# Substitutions in a minibinder against a Bacilli thioesterase domain-containing protein

The starting design is an 89-residue minibinder whose strands and loops rest against a thioesterase domain-containing protein from Bacilli.

Target sequence: MSQNVGAIQDDYPEDFAWCYGCGRLNKDGYHFRTYWSGDETETVYNPREEHIAIPGFVYGGLIGAIVDCHGTGSASLALHRKNGFEPGSGEAPPRFVTGSLHVDFLKPTPQNVELKVIGKVEEIHPKKWKVVSEVYAGDVLCAKGEVIAVVMPSTFASK

Starting binder sequence: GYPNMVVALFEPEDPESLPDLAIEIYYNDDGTITLRVVDDDDQENSKSVTISSDDEIKDALKELFAEFGYLDIDLDGEDAENLTVVYPN

Predicted starting complex, target first:
Amino acid sequence: MSQNVGAIQDDYPEDFAWCYGCGRLNKDGYHFRTYWSGDETETVYNPREEHIAIPGFVYGGLIGAIVDCHGTGSASLALHRKNGFEPGSGEAPPRFVTGSLHVDFLKPTPQNVELKVIGKVEEIHPKKWKVVSEVYAGDVLCAKGEVIAVVMPSTFASK
Amino acid sequence: GYPNMVVALFEPEDPESLPDLAIEIYYNDDGTITLRVVDDDDQENSKSVTISSDDEIKDALKELFAEFGYLDIDLDGEDAENLTVVYPN
Repeated sequence: MSQNVGAIQDDYPEDFAWCYGCGRLNKDGYHFRTYWSGDETETVYNPREEHIAIPGFVYGGLIGAIVDCHGTGSASLALHRKNGFEPGSGEAPPRFVTGSLHVDFLKPTPQNVELKVIGKVEEIHPKKWKVVSEVYAGDVLCAKGEVIAVVMPSTFASK
Repeated sequence: GYPNMVVALFEPEDPESLPDLAIEIYYNDDGTITLRVVDDDDQENSKSVTISSDDEIKDALKELFAEFGYLDIDLDGEDAENLTVVYPN
């Protein structure tokens, strides 16, 4: 039974909760959820049968998608905490967007294995954060990620 | 129409001294380019200019940045690391 009730994407404002990766309101999306696990960030996901590449393996674009949203979610968790808040506090977290996304594939990711992404967050500037991550299928490191996450510029936030 | 723009964030080395800037580059249908620079924490504080070719972008941005206190900005050089083009995930 899942115990990751403190996911940052649960608190994204509704206008910005439609991402195909982590948008809780996008019924067709992955719904990635990122939370604190000690001093690291974590996203857990069980790929669906249709998330297939060649038979036996998970689509590599899914690995790209989970690293991406884990990165922006991890930066949001860290800045939110820096501002004195935790997920579920009632305060809307800062919304991050992606400046760069890098994935190194190390081993093919087997189907029907739970994925766990573990991240570490570094503030580069107040609005620019780096997230380095590792993607595990079970105990096996399958990919490494790096995301430059930026607080959503006013251009995208204004109406 | 669809938006035909690039958005970036510039964050100063010393955020206490100078504002964070949102940079917008619009590629207009008539072939001109509109550059808009915005104080990212005060959206009413913006400056813009329309130019005729991409060769002019660097110098035009330098002038716009100067209006926000950024003297001698070098977006192809030492200041490039502080500029991040963003994708709206």

The binder's Asp20, Asp40 and Asp41 form salt bridges with target Lys127, while its Asp40 and Glu24 hydrogen-bond to Ser154 and Thr155, respectively, on a target helix. Binder Val7, Leu9, Val86 and Pro88 cover a nonpolar patch formed by target Val97, Val150, Pro153 and Phe156, and binder Tyr87 pairs backbones with target Thr98. All structures and outcomes described here are computed predictions, untested by experiment.

## E24V/E81F

Binder Glu24, on the second strand, hydrogen-bonds to target Thr155, and the backbone of loop residue Glu81 bonds to target Lys128. Think of E24V/E81F as a downgrade to predicted binding relative to the start. The mutant has no reliable bound model. Valine cannot keep the Thr155 hydrogen bond, a plausible cost, but the two substitutions cannot be separated. Neither is kept.

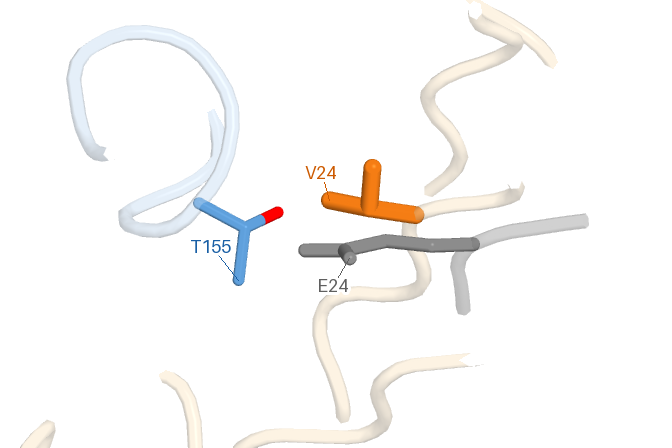
E24V beside target Thr155, with the old side chain gray, the new one orange and the target blue. Dashes in these pictures mark polar contacts in a single prediction; the discussion ignores those that don't recur across predictions.

## V38K/V85H

Both binder valines lie on strands, with Val38 grazing target Ser154 and Val85 grazing target Thr98 and Gly99. Here is the call for V38K/V85H: predicted binding is flat. The new side chains also remain marginal, which may explain the tolerance, although binder Pro15 and Thr84 lose some packing. The starting design remains the current lead.

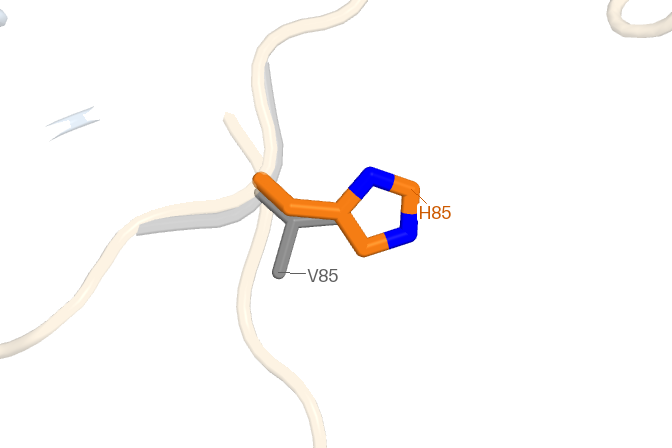
V85H, with no target residue near enough to draw.

## E24I/D41H

This mutant replaces binder Glu24, the partner of target Thr155, and loop residue Asp41, which pairs with target Lys127. The predicted outcome of E24I/D41H is a large loss of binding. The binder cannot be placed with confidence. Removing a hydrogen bond and a salt bridge together probably loosens both sites, and the pair is discarded.

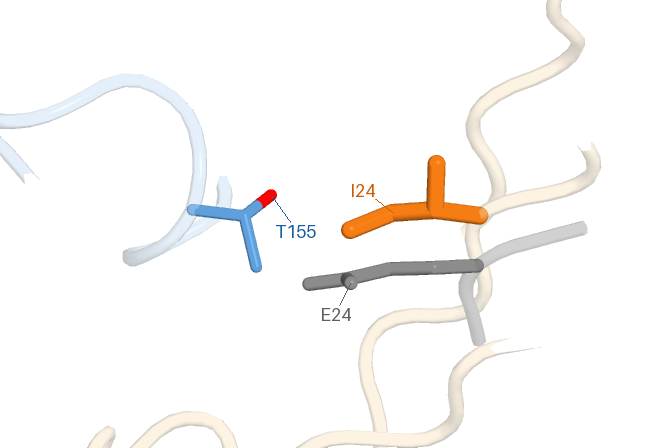
E24I beside target Thr155.

## F10L

Binder Phe10 sits in a loop and makes no consistent contact with the target. The modelled interaction of the F10L mutant gains strength over the current lead. Leu10 has no stable partner either, and binder Thr84 loses its packing against target Gly99, so the contacts do not explain the gain. F10L is carried forward.

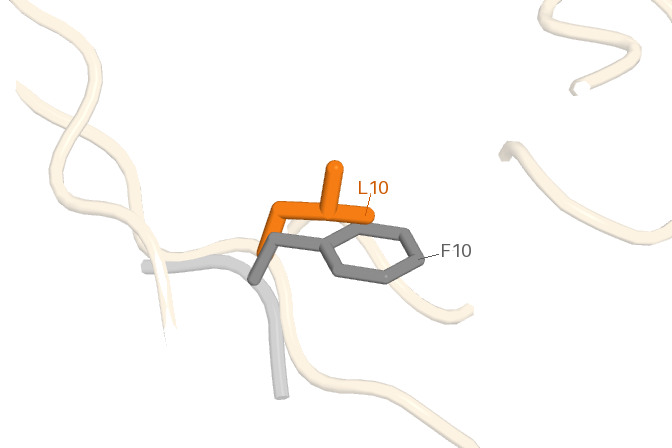
F10L, with no target residue within drawing distance.

## A8T/E11I

Binder Ala8, on the first strand, has no steady partner, while loop residue Glu11 lies against target His125 and Lys128 and forms a salt bridge with the latter. In the predictions, A8T/E11I helps binding. Thr8 packs against target Pro153, and Ile11 only brushes His125. Binder Leu10 now meets target His125 and Lys127, and binder Val6 reaches target Phe156 as Val7 loses its contacts. This repacking may outweigh the lost salt bridge, though neither substitution can be credited alone. Both join the current lead.

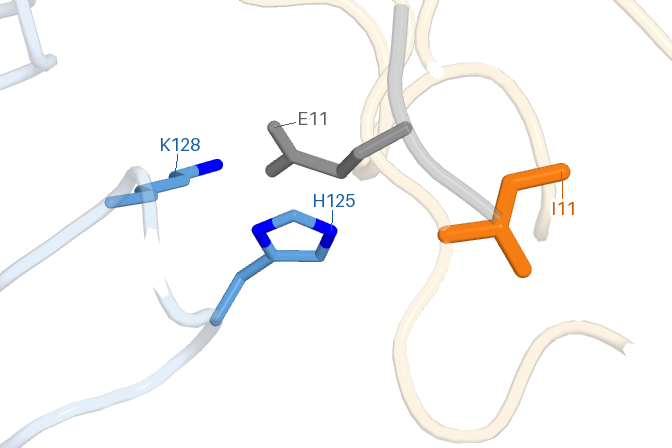
E11I with target His125 and Lys128.

## Q43L/V86F

In the binder's loops, Gln43 hydrogen-bonds to target Ser154, and Val86 nestles among target Val97, Val150, Pro153 and Phe156. Think of Q43L/V86F as a severe downgrade to expected binding. No dependable pose emerges. Phenylalanine may be too bulky for the space valine fills, although the lost glutamine hydrogen bond could also matter. The current lead stands.

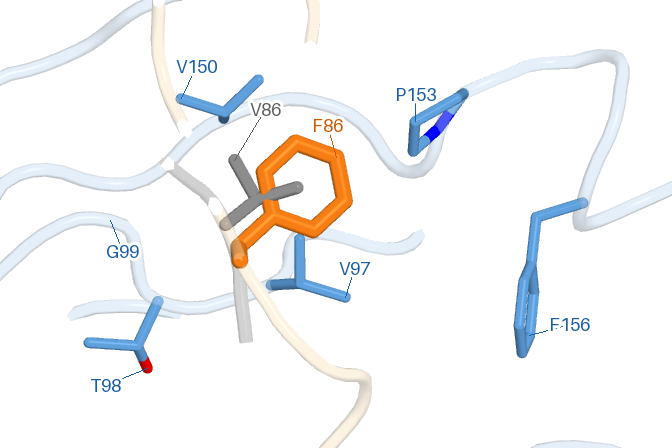
V86F among target Val97, Val150, Pro153 and Phe156.

## I11L/Y87Q

Binder Ile11 lightly touches target His125, and loop residue Tyr87 bonds to target Thr98 backbone to backbone. The call for I11L/Y87Q is that computed binding is about level. Leu11 stays peripheral, and Gln87 keeps the backbone bond, which probably depends little on the side chain. Gln87 adds packing against Thr98, while binder Val86 loses contact with target Val150 and Phe156. The pair is not adopted.

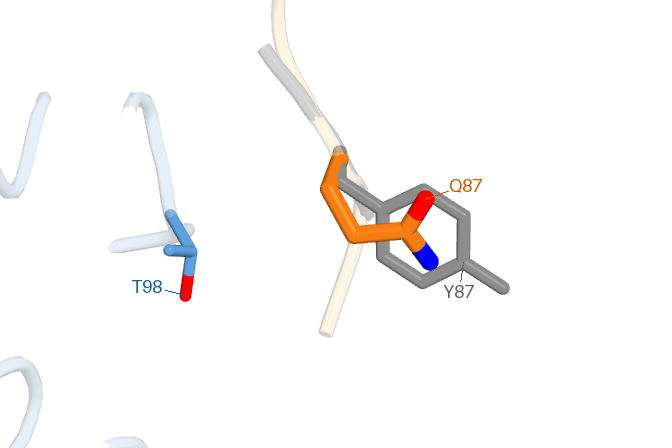
Y87Q next to target Thr98.

## L10F/E24D

Binder Leu10 rests against target His125 and Lys127, and Glu24 hydrogen-bonds to target Thr155. The modelled interaction of the L10F/E24D mutant loses much of its strength against the current lead. Its placement is uncertain. Aspartate may be too short to reach Thr155, or the restored phenylalanine may crowd the repacked interface. Both substitutions are dropped.

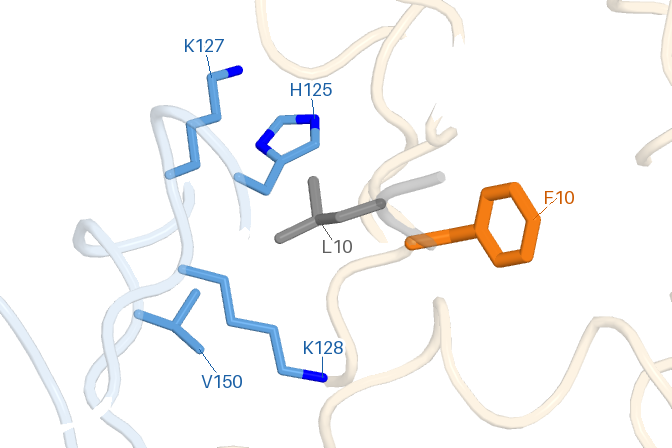
L10F overlaid on the earlier design's pose, with target His125, Lys127, Lys128 and Val150.

## D20H/Y87F

Binder loop residue Asp20 forms a salt bridge with target Lys127 and a hydrogen bond with His125, while binder Tyr87 holds target Thr98 through its backbone. The computed outcome of D20H/Y87F is a large loss of binding. No trustworthy complex results. Phenylalanine can still make the backbone bond, so the missing negative charge is the likelier cause. The current lead is unchanged.

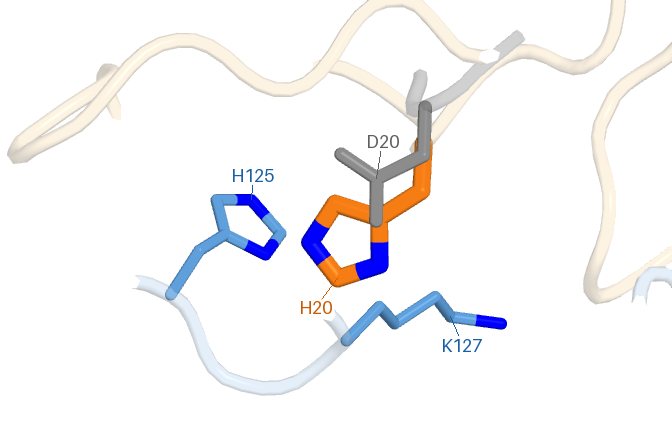
D20H with target His125 and Lys127.

## D40E

Binder Asp40, in a loop, links two parts of the target through a salt bridge to Lys127 and hydrogen bonds to the backbone and side chain of Ser154. On evaluation, D40E hurts predicted binding badly. Glu40 touches target Pro153 and keeps the bond to the Ser154 backbone, but loses the other two links. Binder Asp20 also loses its bond to target His125. Since the charge is unchanged, the extra methylene probably puts the carboxylate out of position. Asp40 stays.

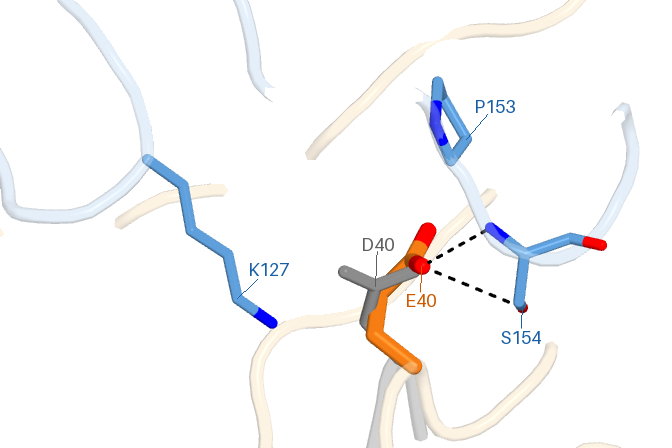
D40E with target Lys127, Pro153 and Ser154.

## V85Y/Y87H

Binder Val85 skims target Thr98 and Gly99, near the backbone bond from binder Tyr87 to Thr98. Think of V85Y/Y87H as a downgrade to modelled binding. Both positions keep their contacts, and binder Asn89 gains packing against Thr98, so the contacts offer no clear reason for the decline. The mutant is set aside.

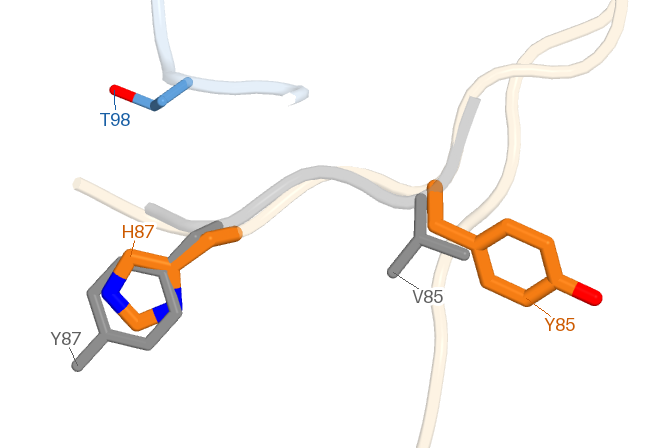
Y87H and V85Y near target Thr98.

## D14K/Q43L

Binder loop residue Asp14 has no regular target contact, whereas Gln43 touches and hydrogen-bonds to target Ser154. Here is the call for D14K/Q43L: predicted binding is up. Leu43 packs against target Ser154 and Thr155, and Lys14 just reaches target His125. Binder Glu24 trades its Thr155 hydrogen bond for a salt bridge with target Lys159. That lysine also bonds to binder Tyr26, though it lies near the like charge of binder Arg36.

Broader contact around the target helix may underlie the gain, but neither substitution is isolated. Because Leu43 is accommodated here, V86F becomes the likelier cause of the Q43L/V86F loss. D14K and Q43L enter the current lead.

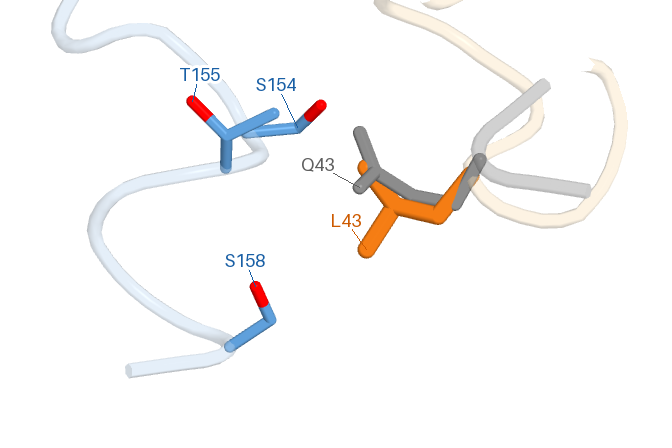
Q43L with target Ser154, Thr155 and Ser158.

## D20K

This substitution reverses the charge of binder Asp20, which engages target His125 and Lys127. The predicted interaction of the D20K mutant is far weaker than that of the current lead. No bound arrangement is convincing. Lysine would be expected to repel Lys127, and together with D20H/Y87F the result suggests that this position needs its acid. Asp20 is retained.

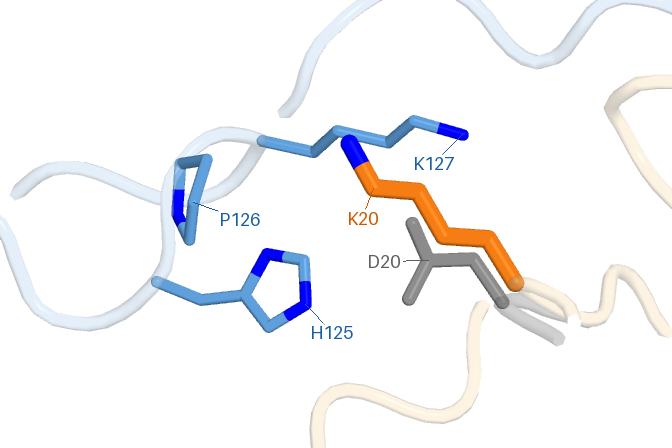
D20K overlaid on the earlier design's pose, with target His125, Pro126 and Lys127.

## I11K/D40E

Binder Ile11 sits at the edge of target His125, and Asp40 still bridges target Lys127 and Ser154. The expected outcome of I11K/D40E is a large loss of binding. Lys11 remains marginal, Glu40 hydrogen-bonds to Ser154 but lacks the salt bridge, and binder Leu43 loses contact with target Thr155. Both Glu40 mutants give up the link to Lys127, making it the likely shared cause. Neither substitution is kept.

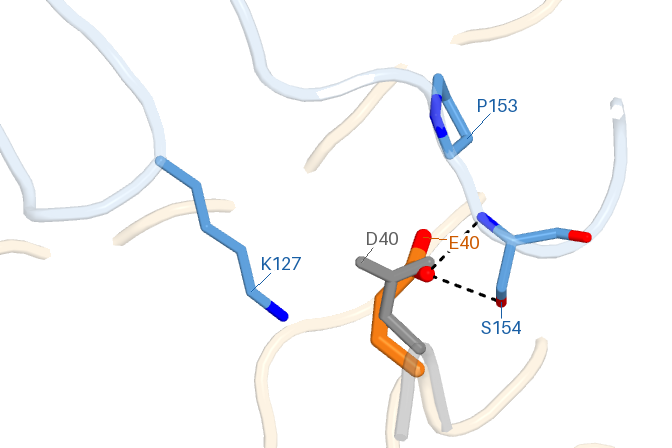
D40E beside target Lys127, Pro153 and Ser154.

## E81Y/V86F

Binder Glu81 bonds to target Lys128 through its backbone, and Val86 occupies the target's nonpolar patch. In the predictions, E81Y/V86F hurts binding severely. The binder again lacks a reliable pose. Both Phe86 mutants behave this way, which is consistent with crowding. However, both mutants with an aromatic residue at position 81 also lose their pose, so Tyr81 may contribute. The pair is rejected.

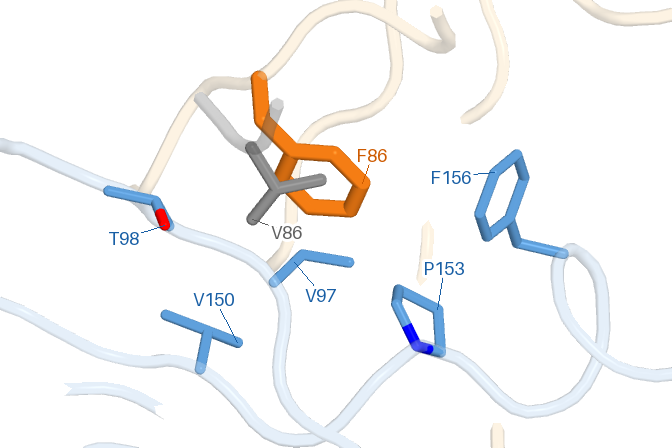
V86F with target Val97, Thr98, Val150, Pro153 and Phe156.

## A8T/F10L/E11I/D14K/Q43L: the final design

The best design overall carries these five substitutions. Its predicted binding is far better than that of the start, and its interface is modelled with confidence.

Final binder sequence: GYPNMVVTLLIPEKPESLPDLAIEIYYNDDGTITLRVVDDDDLENSKSVTISSDDEIKDALKELFAEFGYLDIDLDGEDAENLTVVYPN

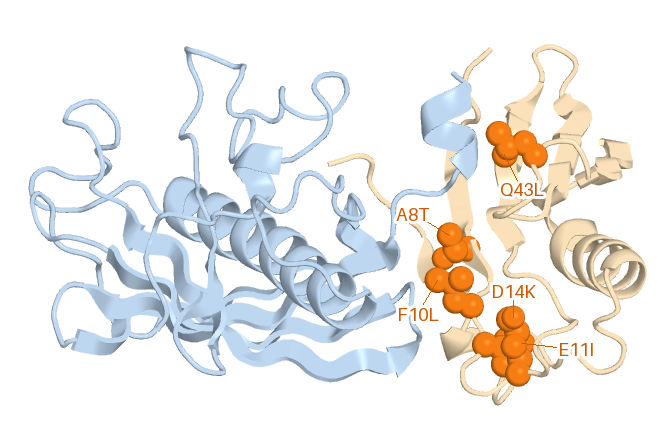
The final complex, with the target pale blue, the binder pale orange and side chains that differ from the start as orange spheres.

The predictions favor a binder that surrounds target Lys127 with acidic side chains at positions 20, 40 and 41. Single substitutions point to charge at 20 and the short reach of aspartate at 40, whereas support for Asp41 comes from a double mutant. They also favor a compact valine at binder position 86 against the target's nonpolar patch, and glutamate at 24 facing target Thr155 and Lys159, although both were changed only in pairs.

Around this core, the favored binder has leucine at 10 near target His125 and Lys127. Threonine at 8 against target Pro153 and leucine at 43 against the target helix each arrive as part of a favorable pair. Binder position 87 works mainly through its backbone and, like 38 and 85, tolerates some change without evident benefit. The predictions argue against removing the acids around Lys127, lengthening Asp40, replacing Glu24 with a shorter or nonpolar residue, combining Tyr85 with His87, and placing aromatic rings at 81 or 86.